Side-chain swaps in a minibinder against WhiB

The target was the transcriptional regulator WhiB from Actinomycetota.

Target sequence: MKASPLDTQWMASGNCAEQPPSQFFPSDGVGVDAARRICVDCPVKSECLEYALDHRIDHGVWGGTSERERRRIHKARSGRRVIPVSAG

Starting minibinder: PSLADRIMSAIKKAKFKTMGDFMKFHAKLIEMLEKALAGGMSEKETMRILKRMHKQMALTVKRNAREAANQ

This is the structural model for those sequences.
């Protein structure tokens, strides 16, 4: 559960802060891996990821994840279990 | 011009030297949208603007990088 949308203090605390922004909008998998390495031990990694998921961000590496990885997370969270009950 | 158009225009003109600068600008845009939501803008319209905003932020970052490489 995210806090308030105005609660953006985590944005100032990331390992990425001194990096050029283009580092986190790569065009290929090599670039994704490079950005991911910067995010590995980020103290706000979880906050960053949840922000990107909540906002349905489709571009860039956020919280150490690519857009493709975030799509998989959304699918997993959508309750993909088969409905096992017969409705009567 | 709509709020969405003003936001996109501001993003298109922005230049971000660091990811920290990117995030500060991004947070200001979120605050603007929160005020609009409090002022009566629908949640659906807010989400629509957010999607456009994130896409344009990415495009602007990529443009900034291309321009810097040509220096």
């Amino acid at each position: 559960m995210k806090a308030s949308p105005l609660d953006t203090q985590w944005m100032a605390s990331g390992n990425c802060a001194e990096q050029p922004p283009s580092q986190f909008f790569p065009s290929d998998g090599v670039g994704v891996d490079a950005a991911r390495r910067i995010c590995v031990d980020c103290p706000v990694k979880s906050e960053c990821l949840e922000y990107a998921l909540d906002h349905r961000i489709d571009h860039g590496v956020w919280g150490g994840t690519s857009e493709r990885e975030r799509r998989r997370i959304h699918k997993a969270r959508s309750g993909r279990r088969v409905i096992p009950v017969s409705a009567g | 011009p709509s709020l969405a158009d003003r936001i996109m225009s501001a993003i298109k003109k922005a230049k971000f030297k660091t990811m920290g600068d990117f995030m500060k600008f991004h947070a200001k845009l979120i605050e603007m949208l929160e005020k609009a939501l409090a002022g009566g803008m629908s949640e659906k319209e807010t989400m629509r603007i957010l999607k456009r905003m994130h896409k344009q932020m990415a495009l602007t970052v990529k443009r900034n990088a291309r321009e810097a490489a040509n220096q």

All structures and outcomes here were predicted by computation and judged at the interface, with nothing measured experimentally.

The first variant, Asn64Gln in the binder's helix 3, came out level with the starting design in the prediction. Neither amide kept a steady contact with the target, and the starting design remained the incumbent.

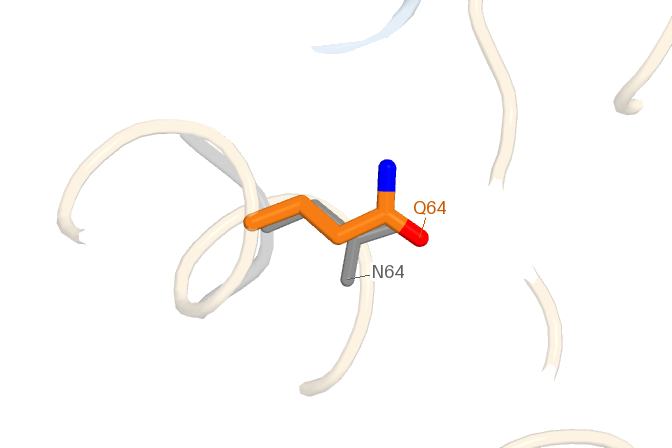
Asn64Gln, with the old side chain in gray and the new in orange; target residues, blue in close-ups, are too distant to be drawn here. Each close-up shows one of several predicted models, with close polar atoms joined by dashes; the text follows the consensus of the predictions, so the two can differ.

Lys17Arg, in the binder loop before helix 2, also made no appreciable difference. Both side chains only grazed the target's Gln19, Pro20 and Pro21, so one positive charge replaced another at the fringe of the interface.

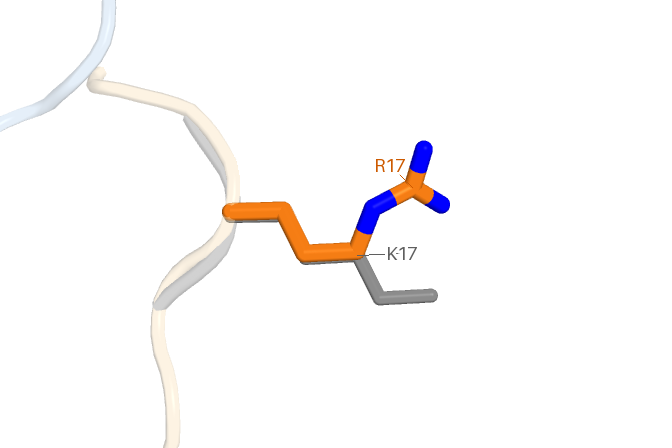
Lys17Arg, with no target residue near enough to draw.

Glu34Asp in helix 2 tied with the incumbent. Glutamate had rested against the target's Leu6, whereas the shorter aspartate just brushed Pro5. Elsewhere, binder Met23 picked up target Trp10, and binder His54 lost its hydrogen bond to target His55.

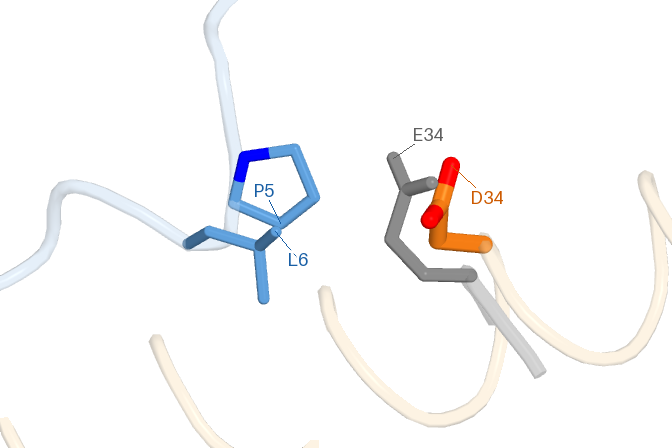
Glu34Asp beside the target's Pro5 and Leu6.

With Val61Asp in helix 3, the design came out behind in the prediction. Valine had lain against the target's Pro21, Ser22 and Phe25, and aspartate lost the proline. The binder's Met19 and Met23 gained aromatic neighbours, but its Ala27, Glu34 and Leu50 let go of target Thr8, Leu6 and His55. A carboxylate is costly to remove from water, and the proline and phenylalanine rings probably offered little in return.

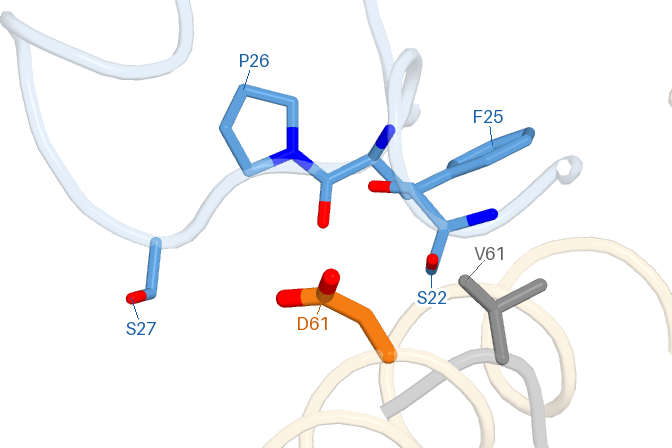
Val61Asp with the target's Ser22, Phe25, Pro26 and Ser27, the old binder laid onto the new pose.

Ala65Val, a turn further along helix 3, left the prediction essentially unchanged. Like alanine, valine merely skimmed the target's Ser22, so the added bulk found no new partner.

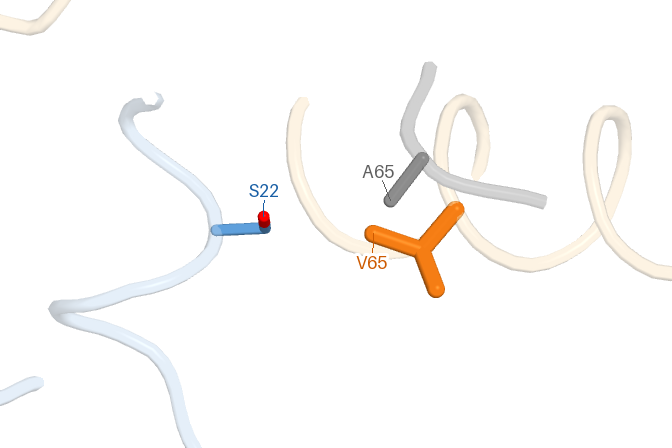
Ala65Val near the target's Ser22.

Ala58Leu, also in helix 3, came out ahead and became the incumbent. Leucine met the same target residues as alanine, Phe25 and His59, but the pose shifted. Binder Met19 gained target Phe25 and Trp62, and binder Met23 gained Trp10, while the binder's Ala27, Glu34 and Leu50 lost their packing. Those same changes had accompanied Val61Asp, so the likelier source of the benefit was the larger nonpolar side chain covering the two rings more fully.

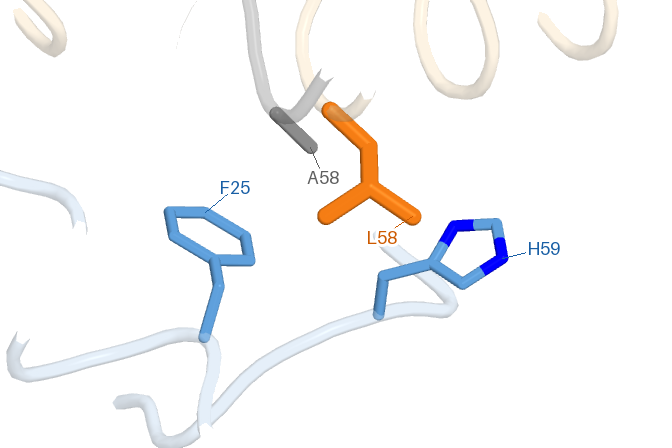
Ala58Leu with the target's Phe25 and His59.

On that background, Phe22Leu in helix 2 came out ahead in the prediction and was kept. Both side chains sat against the target's Pro21, Phe25 and Trp62. Elsewhere, binder Glu31 gained packing against target Pro5, as did binder Val61 against Phe25. The smaller leucine may have let the helices settle more comfortably, though its own contacts did not explain the gain.

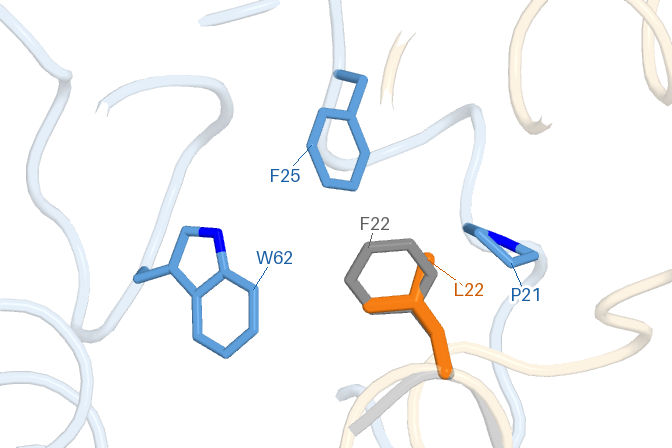
Phe22Leu among the target's Pro21, Phe25 and Trp62.

Adding Gly20Leu, near the start of helix 2, put the design ahead again, and this variant took over as the incumbent. Glycine had offered only a main-chain hydrogen bond to the backbone of target Ala17. Leucine preserved that bond and laid its side chain against the target's Met11, Ala12 and Ala17, presumably burying nonpolar surface that glycine could not cover.

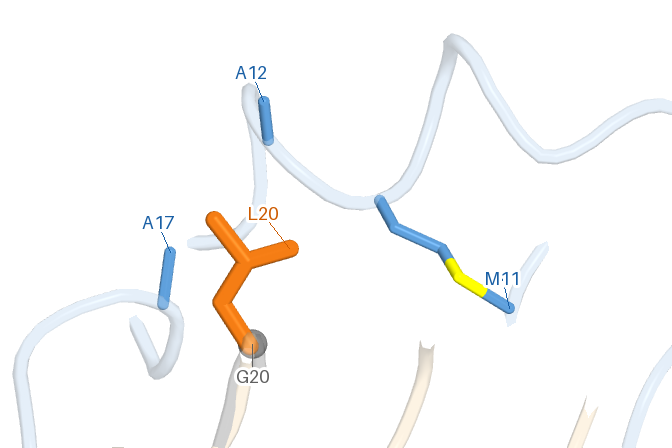
Gly20Leu with the target's Met11, Ala12 and Ala17.

Leu58Phe in helix 3 came out even with the incumbent, so leucine stayed. The ring had the same target partners, Phe25 and His59. This site apparently preferred something larger than alanine, with no extra reward for an aromatic group.

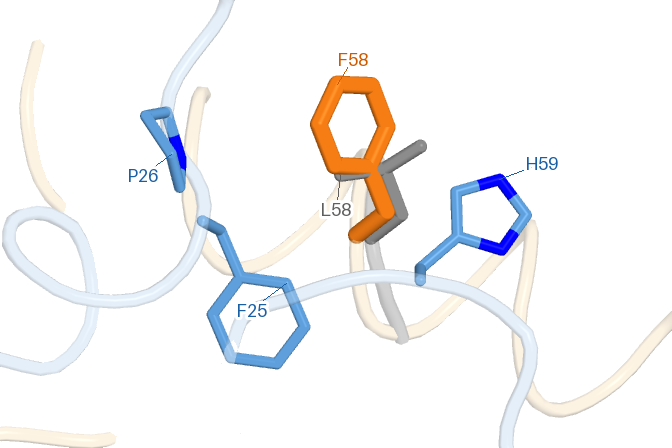
Leu58Phe beside the target's Phe25, Pro26 and His59.

Thr18Leu, in the loop leading into helix 2, came out far behind in the prediction. Threonine had hydrogen-bonded to the backbone of target Ala17 and leaned against Glu18. The variant could not be placed reliably on the target, so its contacts were unknown. Leucine has no hydroxyl, and losing that hydrogen bond plausibly removed an anchor, although the extra bulk may also have fitted poorly.

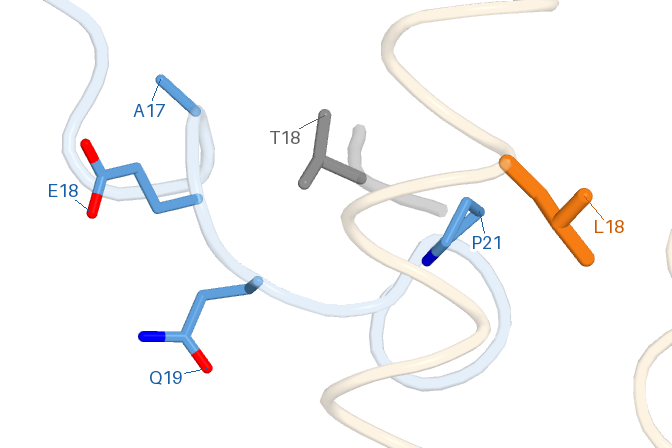
Thr18Leu with the target's Ala17, Glu18, Gln19 and Pro21, the variant laid onto the earlier design's pose.

Glu31Ile in helix 2 finished neither ahead nor behind. In the incumbent, glutamate lay against target Leu6 and hydrogen-bonded to its backbone, and isoleucine retained only the packing. Binder Met23 also traded target Cys16 for Trp10. That hydrogen bond seemed dispensable, or else the more hydrophobic side chain made up for it.

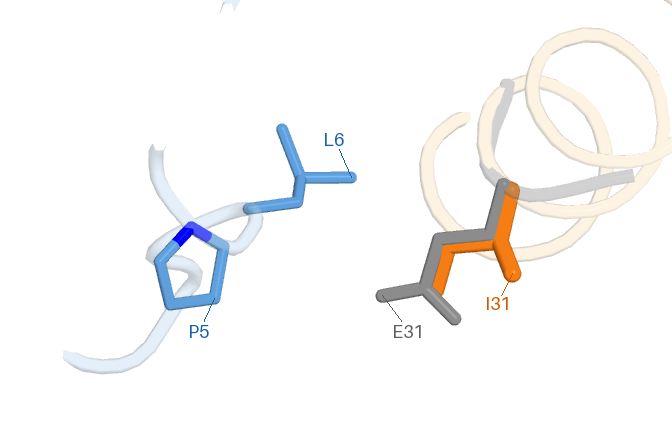
Glu31Ile near the target's Pro5 and Leu6.

Met19Glu, at the start of helix 2, fell far behind the incumbent. Methionine had nestled among the target's Cys16, Pro21, Phe24, Phe25 and Trp62. Glutamate kept Cys16, Phe24 and the backbone-to-backbone hydrogen bond with target Gln19, but lost the other three, and binder Met23 again exchanged Cys16 for Trp10. Either the lost packing or a negative charge in so hydrophobic a pocket could have been responsible.

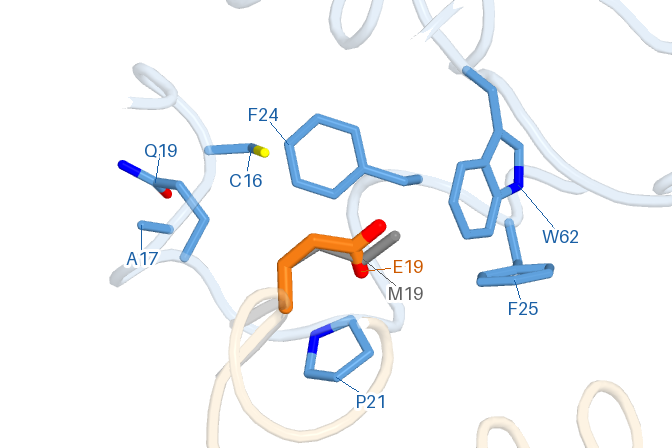
Met19Glu with the target's Cys16, Ala17, Gln19, Pro21, Phe24, Phe25 and Trp62.

Glu34Tyr in helix 2 drew level in the prediction. By now the glutamate made only glancing contact with the target's Lys2, Leu6 and His55. Tyrosine reached target Met1 and His55 and hydrogen-bonded to the histidine, yet these added contacts brought no evident advantage.

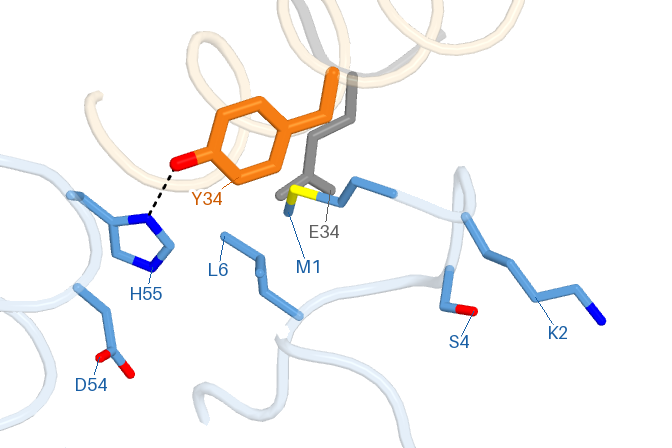
Glu34Tyr with the target's Met1, Lys2, Ser4, Leu6, Asp54 and His55.

A turn earlier, Glu31Tyr likewise matched the incumbent. Tyrosine gave up both the packing and the hydrogen bond with target Leu6 and found no lasting replacement, which suggested that position 31 contributed little.

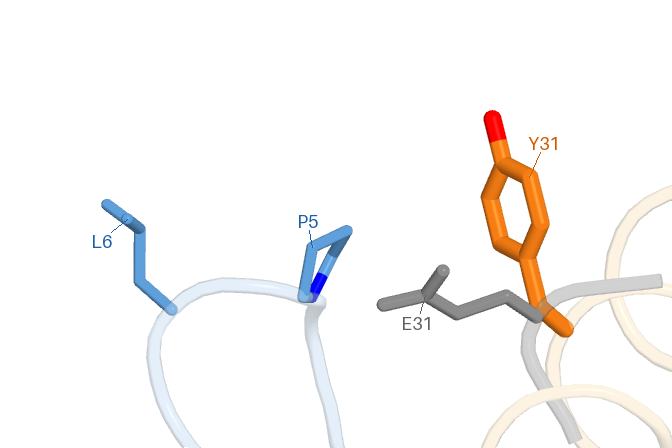
Glu31Tyr near the target's Pro5 and Leu6.

Trimming a helix 2 side chain with Leu37Ala produced another tie. Neither residue engaged the target consistently, so there was little at the interface to lose.

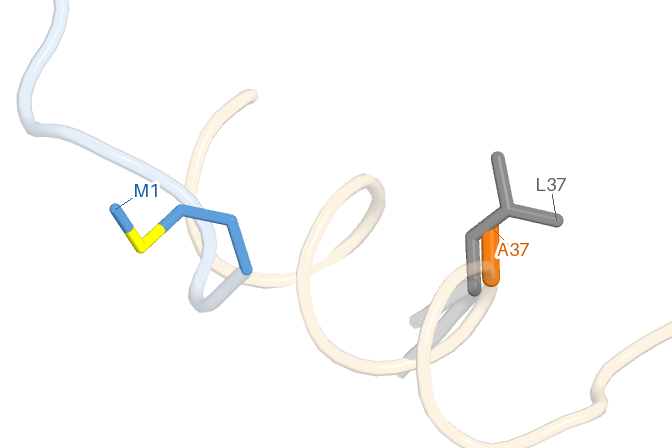
Leu37Ala with the target's Met1.

Glu34Val came out on a par with the incumbent. Of the glutamate's faint contacts, valine kept only the one with target Lys2. Acidic, aromatic and branched nonpolar side chains had thus all fared alike here.

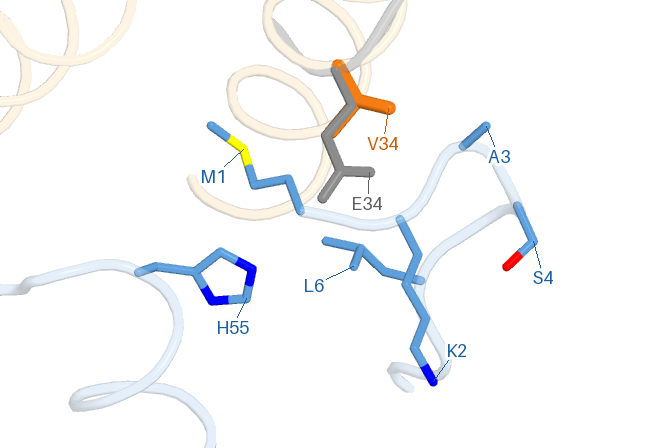
Glu34Val with the target's Met1, Lys2, Ala3, Ser4, Leu6 and His55.

Met19Gln, back at the start of helix 2, came out level in the prediction, and methionine was retained. Glutamine made the same contacts as glutamate had, keeping the target's Cys16 and Phe24 and the backbone bond to Gln19 while losing Pro21, Phe25 and Trp62. Even the shift of binder Met23 recurred. Since the two side chains are nearly identical in shape, the large penalty for Met19Glu most likely came from its charge rather than from lost packing.

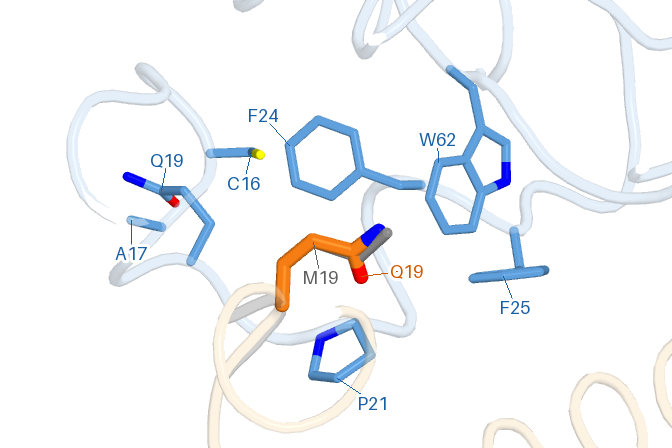
Met19Gln with the target's Cys16, Ala17, Gln19, Pro21, Phe24, Phe25 and Trp62.

The best design overall carried Ala58Leu, Phe22Leu and Gly20Leu. It came out far ahead of the starting minibinder in the prediction, with a confidently modelled interface.

Final minibinder: PSLADRIMSAIKKAKFKTMLDLMKFHAKLIEMLEKALAGGMSEKETMRILKRMHKQMLLTVKRNAREAANQ

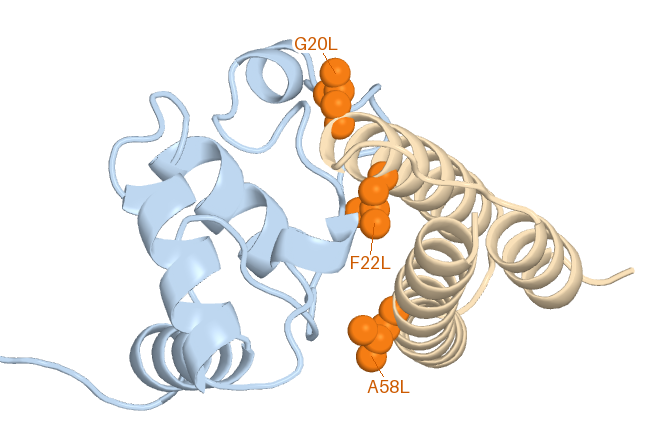
The final complex, with the target in pale blue, the binder in pale orange and the side chains that differ from the start as orange spheres.

Taken together, the predictions favored a binder that covered WhiB's hydrophobic surface around Pro21, Phe25 and Trp62 with uncharged side chains, drawn from the start of helix 2 and from helix 3. They preferred leucine to glycine at binder position 20, against target Met11, Ala12 and Ala17, and leucine to phenylalanine at 22. Position 58, facing target Phe25 and His59, suited a large nonpolar residue, either leucine or phenylalanine. They also favored keeping valine at 61, methionine or glutamine at 19, and threonine at 18 with its hydrogen bond to the target's backbone.

In the final model, binder His26, His54 and Lys62 added hydrogen bonds to target Tyr51, Arg56 and Ser27 respectively, though no swap tested their worth. Binder positions 17, 31, 34, 37, 64 and 65 were indifferent to the swaps tried. What the predictions argued against was a negative charge at 19 or 61, and giving up the threonine at 18 for a bulkier leucine.